How can a small helical binder settle onto a surface where histidines and charged side chains are mixed with only a few nonpolar patches? Covering a polar group costs it its water, so the binder must offer a partner in exchange while still fitting the surface. The target posing this problem is a DinB-like domain-containing protein from Paenibacillus.

Target sequence: MSNKAALSYDRTAEEILKYKEFDEQRLLEPISEGKWSVKEIIGHLYYWDKFILQNHVPYMNEGSNLNAFPNHDSHNREAIEYISVFTTTGSLIDEFVLNRRILIKAISGIDSNAKFTIGSGKRQFTVDKYLKIFIDHDFHHLKQMNERLS

Starting minibinder, 91 residues: SEEEKELIKAIGIALIDKSDGLSPAIINLERLLKKASEEEREAIKKEIEKLRKKNKRYIDFYMELLEMVDEGKSVATILKAVAEFLKEVAD

Here is the predicted structure of the unmutated complex.
Amino acid sequence: MSNKAALSYDRTAEEILKYKEFDEQRLLEPISEGKWSVKEIIGHLYYWDKFILQNHVPYMNEGSNLNAFPNHDSHNREAIEYISVFTTTGSLIDEFVLNRRILIKAISGIDSNAKFTIGSGKRQFTVDKYLKIFIDHDFHHLKQMNERLS
Amino acid sequence: SEEEKELIKAIGIALIDKSDGLSPAIINLERLLKKASEEEREAIKKEIEKLRKKNKRYIDFYMELLEMVDEGKSVATILKAVAEFLKEVAD
């Protein structure tokens, strides 16, 4: 179960790595009017991965209560502001892939049976249930980006 | 069943899609607010607050959906909750 979730999470990195083959202009154009660009979506995924690795993964122990997820709107605004440090989408992709692989390695060390809660929520998480949230999130965004780039 | 699991997964993804669609709109309105005339400011603030509340409700319901699945709620029960939620957030 844990290995299957980790493989799915790694597959996103492999798919996004392929986007380096596209012209930068296509990667900077909004996927549709009023939406994010491919670069902005990758930055959004990257910024969530940074949060997960720094703030949740180290504390995924039996009986732990992890800090709440950040305010979603503030986190997304910070993500969009942060990616301005990347002059090309290719450099952002490289950092995303590197960080995602570090994250997957860190997750592989977590006891797959350990149960924890997050913030004030009552839901009992395992690492696999936690990853499911972000695997579904990845799938949604991969669909958006692939439809734009096809 | 596998069909029921796929339906619940699709519902979860649709909730994520709705939430992520709101983020660019909120960010764009925040940028407009910085440049807005005094006359425009209250209308823009009001729209930002409306979208932030809507986004929070989508995220909260997504977490409720995951809890219902963990609790072993029937698909019929989950779909009823989804229908009630969609009525709640409809404009």
């Amino acid at each position: 179960m844990s290995n299957k979730a980790a493989l799915s999470y790694d597959r996103t990195a492999e798919e996004i790595l392929k986007y380096k083959e596209f012209d930068e202009q296509r990667l900077l154009e909004p996927i549709s009017e009023g939406k994010w660009s491919v670069k902005e979506i990758i930055g959004h995924l990257y910024y969530w991965d940074k949060f997960i690795l720094q703030n949740h993964v180290p504390y995924m122990n039996e009986g732990s209560n992890l800090n709440a997820f950040p305010n979603h709107d503030s986190h997304n605004r910070e993500a969009i502001e942060y990616i301005s440090v990347f002059t090309t989408t290719g450099s952002l992709i490289d950092e995303f892939v590197l960080n995602r692989r570090i994250l997957i390695k860190a997750i592989s060390g977590i006891d797959s049976n350990a149960k924890f809660t997050i913030g004030s929520g009552k839901r009992q998480f395992t690492v696999d249930k936690y990853l499911k949230i972000f695997i579904d999130h990845d799938f949604h965004h991969l669909k958006q980006m692939n439809e734009r780039l096809s | 069943s596998e069909e029921e699991k796929e339906l619940i997964k699709a519902i979860g993804i649709a909730l994520i899609d709705k939430s992520d669609g709101l983020s660019p709109a909120i960010i764009n309105l925040e940028r407009l607010l910085k440049k807005a005339s005094e006359e425009e400011r209250e209308a823009i603030k009001k729209e930002i607050e409306k979208l932030r509340k809507k986004n929070k409700r989508y995220i909260d319901f997504y977490m409720e959906l995951l809890e219902m699945v963990d609790e072993g709620k029937s698909v019929a029960t989950i779909l009823k909750a989804v229908a009630e939620f969609l009525k709640e957030v409809a404009d």

All structures here are modelled, so every effect on binding is a prediction rather than a measurement. Each trial makes replacements in the template, the best binder so far.

## Trial 1

Do you think I to R at position 27, N to S at 55 and I to E at 59 push predicted affinity up or down?

Result: Down, so the template stays. Binder position 27 trades packing against target R77 for a salt bridge to target E40, and position 55 loses its hydrogen bond to target D73. Binder E59 still lies against target H72, where burying a charge may be costly.

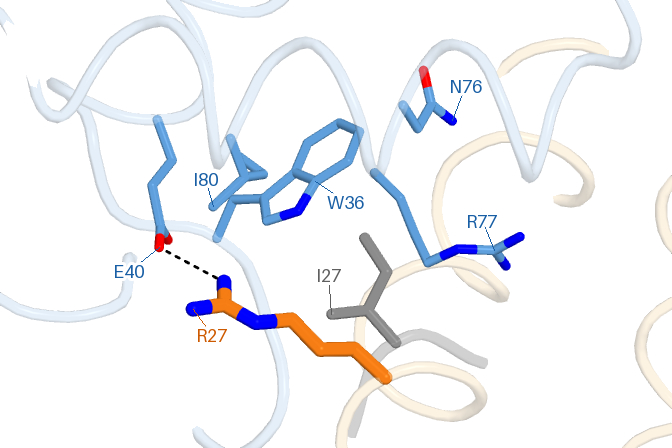
I to R at position 27 near target E40 and R77, with the old side chain gray, the new one orange and target residues blue. These views use one predicted model apiece and draw its polar contacts as dashes; the text follows the consensus of the predictions, so the two can differ.

## Trial 2

Would I to L at position 13, D to L at 17 and R to I at 52 make a stronger or a weaker candidate?

Result: Far weaker, by prediction. In the template, binder I13 rests on target F139 and binder D17 on target H140. The variant cannot be placed reliably, so contacts cannot explain the drop.

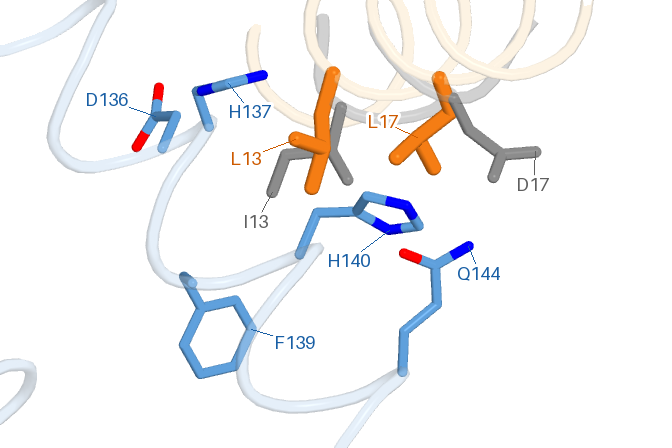
I to L at position 13 and D to L at 17, near target F139 and H140.

## Trial 3

Are R to M at position 31, N to E at 55 and E to K at 67 predicted to strengthen or weaken binding?

Result: Predicted to weaken it greatly. No trustworthy complex emerges. Judging from the template, repulsion may contribute: binder E55 would face target D73, and binder K67 would face target R123.

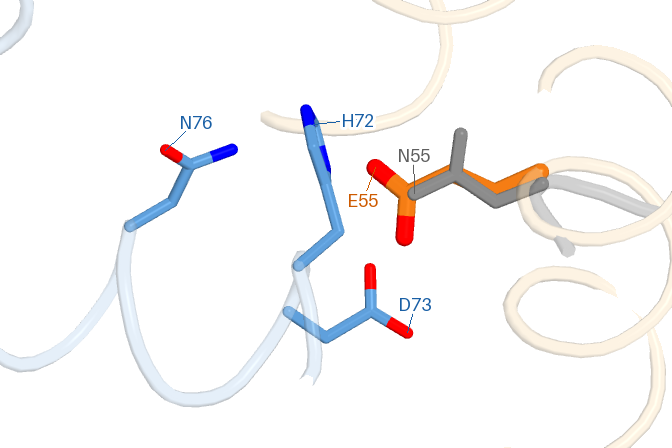
N to E at position 55, overlaid on the template's pose near target H72 and D73.

## Trial 4

Which way would you expect D to M at position 20, S to I at 23 and L to V at 66 to move affinity?

Result: Sharply down in the model, with the binding geometry uncertain. In the template, binder D20 and S23 hydrogen-bond to target H141 and N76, respectively. Nonpolar replacements probably forfeit those bonds, while the shorter binder V66 may fall short of target I133.

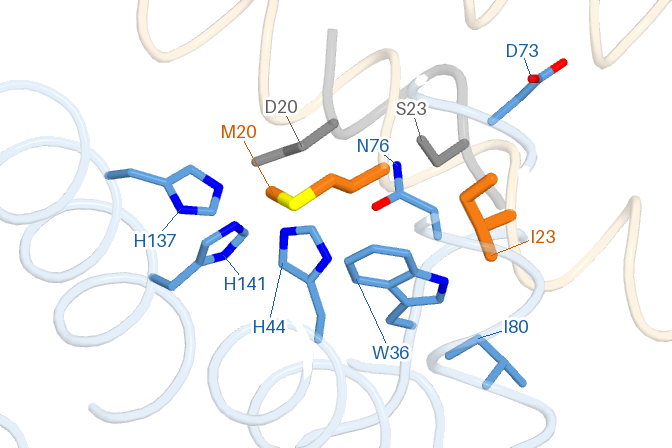
D to M at position 20 and S to I at 23, near target W36, N76 and H141.

## Trial 5

Is a variant with N to S at position 55 and M to F at 63 a stronger or a weaker candidate?

Result: Stronger, the prediction says, and it becomes the template. Binder F63 keeps methionine's contact with target F69 but leaves target I133, while binder S55 gives up the hydrogen bond to target D73. Elsewhere, binder D17 gains a hydrogen bond to target H140 and binder I16 loses its packing. Contact between aromatic rings may help, though neither replacement is tested alone.

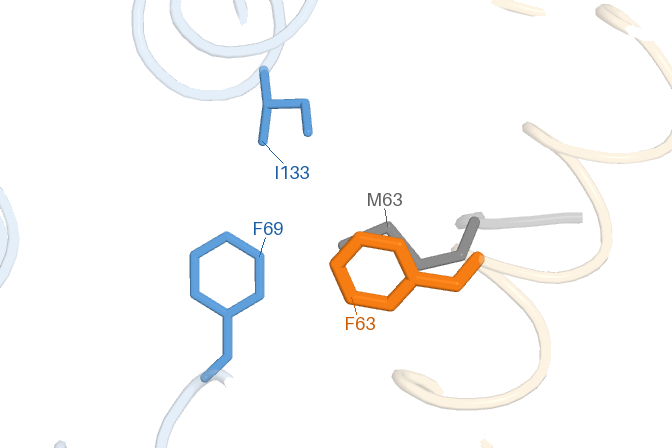
M to F at position 63, near target F69 and I133.

## Trial 6

Is S to A at position 19 predicted to strengthen or weaken binding?

Result: Neither; predicted binding stays about the same, and the template keeps serine. Both side chains only graze target H72, suggesting that the hydroxyl contributes little.

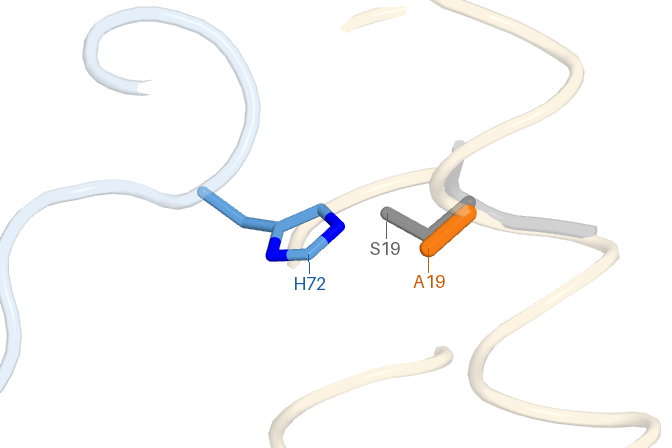
S to A at position 19, beside target H72.

## Trial 7

What is your guess for D to N at position 20, E to Y at 30 and R to K at 52: affinity up or down?

Result: Down, as computed. Binder D20 now hydrogen-bonds to target H44, H72 and N76, and neutral asparagine loses the H44 bond. Binder Y30 and K52 touch target R77 and D73, respectively, without the former salt bridges. Poorer charge pairing is a plausible cause.

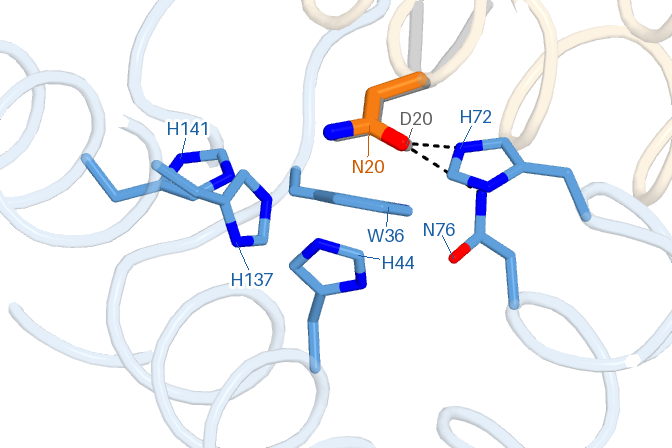
D to N at position 20, near target H44, H72 and N76.

## Trial 8

Would I to F at position 27 and L to T at 66 give a stronger or a weaker candidate?

Result: Weaker in the model. Binder F27 extends its contact from target I80 to N76 and R77. Binder T66 hydrogen-bonds to target R123 but loses leucine's packing on that residue and target I133, and binder D70 loses its salt bridge to target K129. These losses may outweigh the gains.

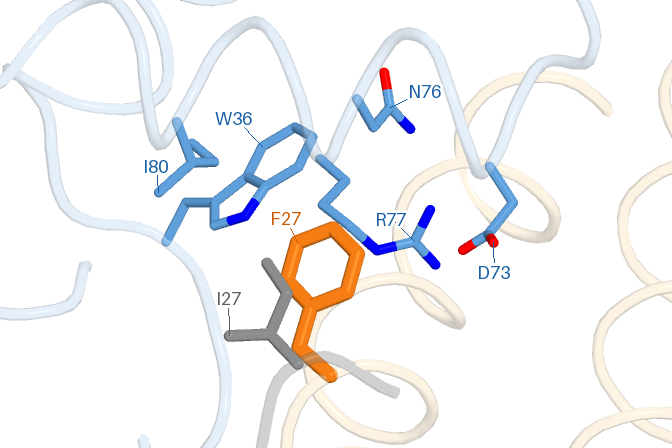
I to F at position 27, near target N76, R77 and I80.

## Trial 9

Is P to V at position 24 expected to strengthen or weaken binding?

Result: Predicted to strengthen it, and valine joins the template. Proline touches target G34, K35 and W36, whereas valine keeps only W36. Binder S23 and S55 both gain hydrogen bonds to target D73. Unlike proline, valine can donate a backbone hydrogen bond, which may help the first helix settle.

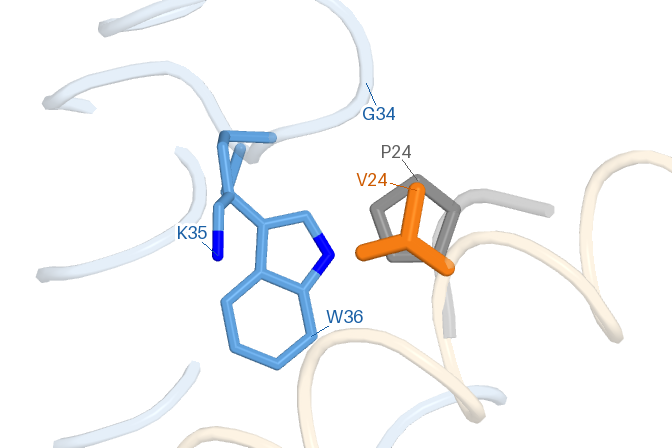
P to V at position 24, near target G34, K35 and W36.

## Trial 10

Would you say S to A at position 19, G to D at 21 and E to K at 49 send affinity up or down?

Result: Up, by prediction, and all three are carried forward. Binder D21 forms a salt bridge to target K35 where glycine had no lasting contact, and binder A19 now nestles against target H72. Position 49 has no steady target partner either way. The bridge is an appealing explanation, since alanine alone made little difference earlier, but its effect is not isolated.

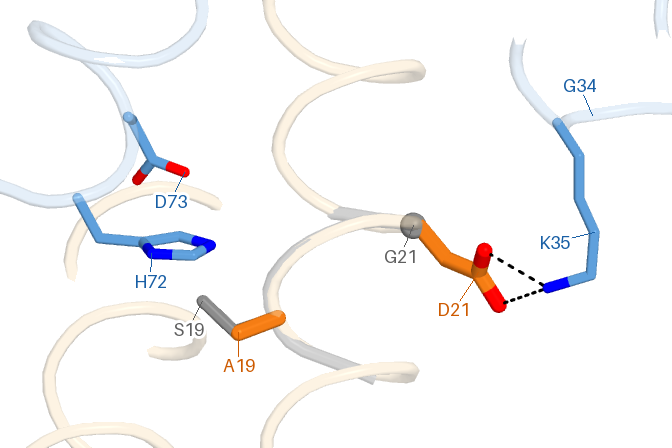
S to A at position 19 and G to D at 21, near target H72 and K35.

## Trial 11

Do S to L at position 23 and F to W at 63 make a stronger or a weaker candidate?

Result: Much weaker, as modelled. Binder L23 lies against target W36, D73 and N76 but loses serine's hydrogen bonds to the latter two. Binder W63 keeps target F69 and adds I133. Covering polar groups without bonding to them may cost more than the extra packing returns.

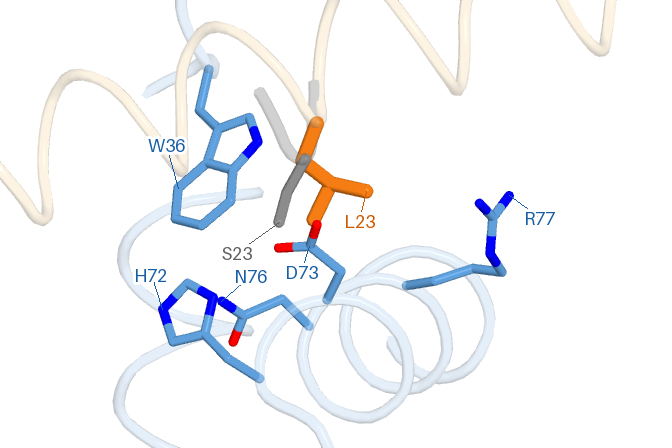
S to L at position 23, near target W36, D73 and N76.

## Trial 12

Should I to S at position 59 and L to V at 66 strengthen or weaken predicted binding?

Result: Predicted to weaken it. Binder S59 still meets target H72, but binder V66 loses target I133 and scarcely reaches R123. Both replacements remove nonpolar surface, which probably loosens the second helix's fit.

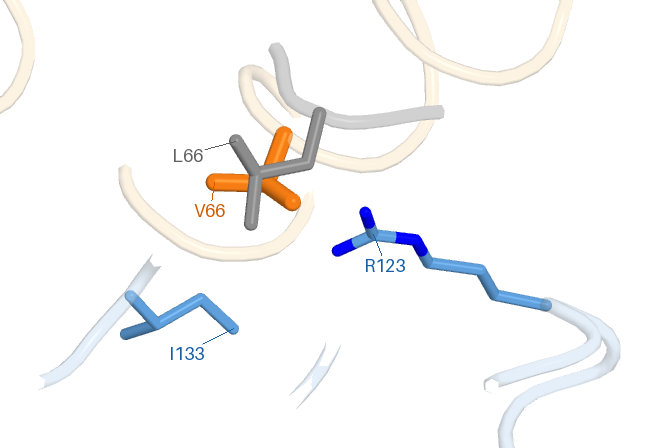
L to V at position 66, near target R123 and I133.

## Trial 13

In your view, do D to G at position 21 and S to N at 55 raise or lower affinity?

Result: Predicted affinity falls steeply. Restoring these starting residues removes the salt bridge to target K35 and switches position 55's hydrogen bond from target D73 to H72. Binder A19 also loses its packing on that histidine. Either replacement could be responsible.

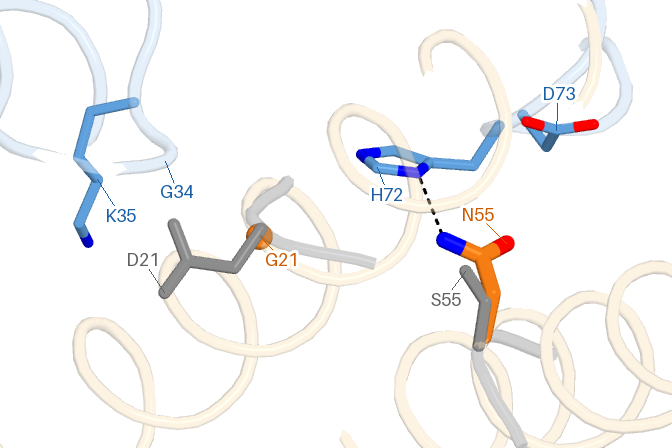
S to N at position 55 and D to G at 21, near target H72, D73 and K35.

## Trial 14

Would D to H at position 70 yield a stronger or a weaker candidate?

Result: Weaker, by prediction. Histidine still touches target R123 but loses aspartate's salt bridges to target R123 and K129. As the only replacement, it suggests that this positive patch prefers a negative partner.

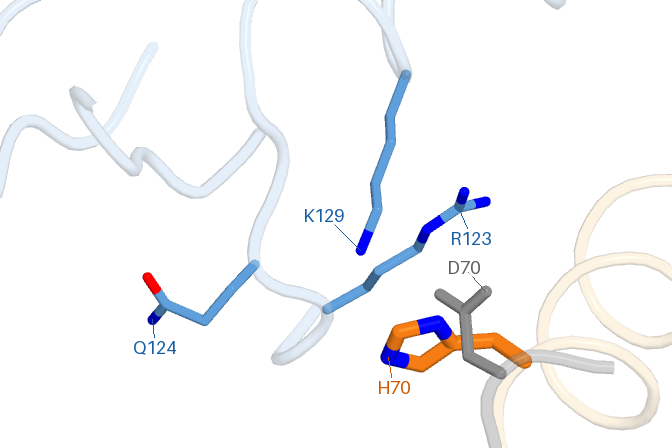
D to H at position 70, near target R123 and K129.

## Trial 15

Are K to Q at position 9, S to H at 23 and E to Q at 67 predicted to strengthen or weaken binding?

Result: Predicted to weaken it substantially. Binder Q9 offers target D136 a hydrogen bond in place of a salt bridge. Binder H23 keeps the bond to target D73 but loses that to N76, and its ring may crowd the site. Position 67 remains peripheral.

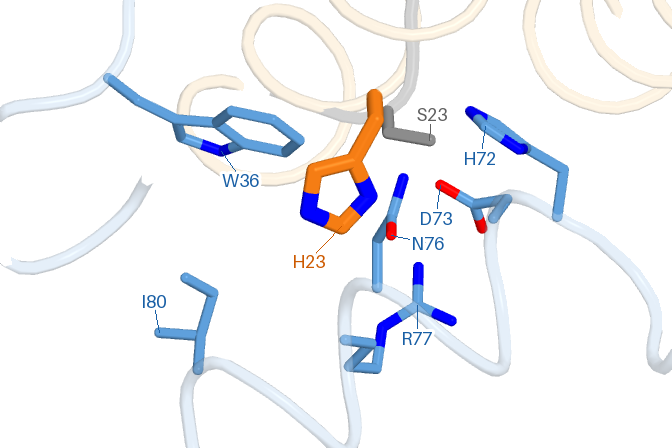
S to H at position 23, near target W36, D73, N76 and R77.

## Trial 16

Where do you expect D to W at position 20 and S to G at 55 to take affinity, up or down?

Result: Far down, as computed. Binder W20 touches target W36, H44 and H141 but loses aspartate's hydrogen bonds to target H72 and N76. Binder G55 drops the bond to target D73 and may destabilize its helix.

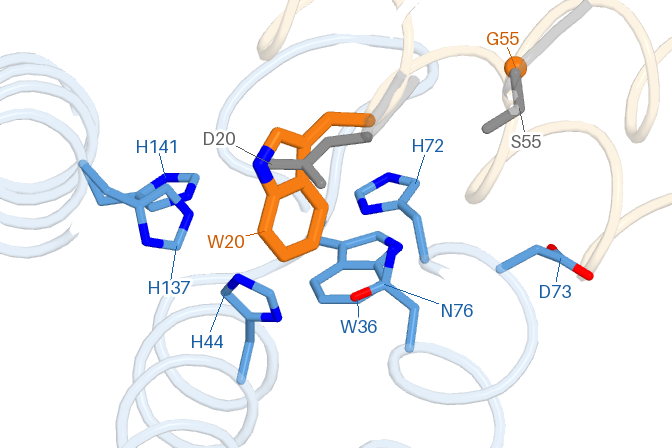
D to W at position 20 and S to G at 55, near target W36, H44, H72 and D73.

## Trial 17

With D to E at position 21, S to Y at 23 and L to Y at 66, is the candidate stronger or weaker?

Result: Far weaker, the model indicates, and no dependable arrangement is available to inspect. Glutamate preserves the charge facing target K35, so one guess is that the tyrosines are too bulky, position 23 beside target D73 and N76, and position 66 beside target R123 and I133.

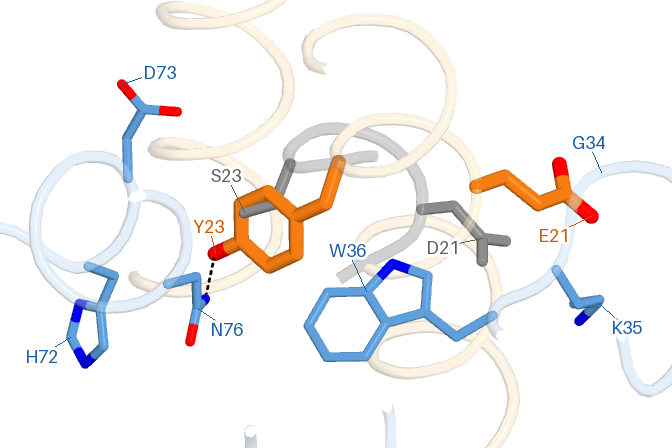
S to Y at position 23 and D to E at 21, near target K35, D73 and N76.

## Trial 18

Does I to V at position 16 strengthen or weaken predicted binding?

Result: Neither; the prediction is about level, and the template keeps isoleucine. Valine packs against target H137, which isoleucine only brushes, but the contact brings no clear benefit.

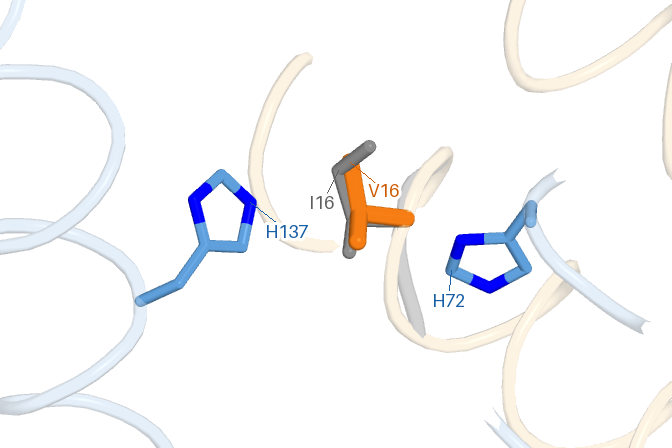
I to V at position 16, near target H72 and H137.

## What this target wants

The best design is the template from trial 10, predicted to bind far better than the start. It carries S to A at position 19, G to D at 21, P to V at 24, E to K at 49, N to S at 55 and M to F at 63.

Final sequence: SEEEKELIKAIGIALIDKADDLSVAIINLERLLKKASEEEREAIKKEIKKLRKKSKRYIDFYFELLEMVDEGKSVATILKAVAEFLKEVAD

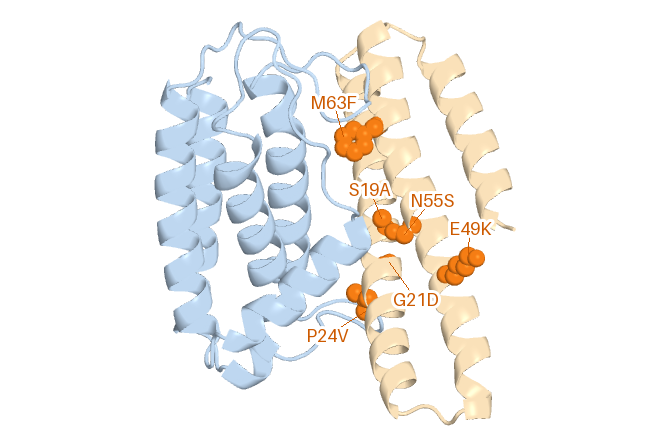
The final complex, with the target pale blue, the binder pale orange and side chains that differ from the start as orange spheres.

The predictions favor a compact polar center: binder D20 bonding to target H72 and N76, binder S23 to target D73 and N76, and binder S55 to target D73. They also favor acids opposite the target's positive groups, with binder D17 and D21 facing K35 and binder D70 facing R123 and K129.

Nonpolar side chains complete the modelled fit: valine at position 24 against target W36, isoleucine at 59 against target H72, phenylalanine at 63 against target F69, and leucine at 66 against target R123 and I133.

Single replacements support the preferences at positions 24 and 70; the rest are inferred from contacts and combined changes. With that caution, the predictions favor avoiding bulky residues at 20 and 23, proline at 24, shorter side chains at 66, and loss of negative charge at 20, 21 or 70.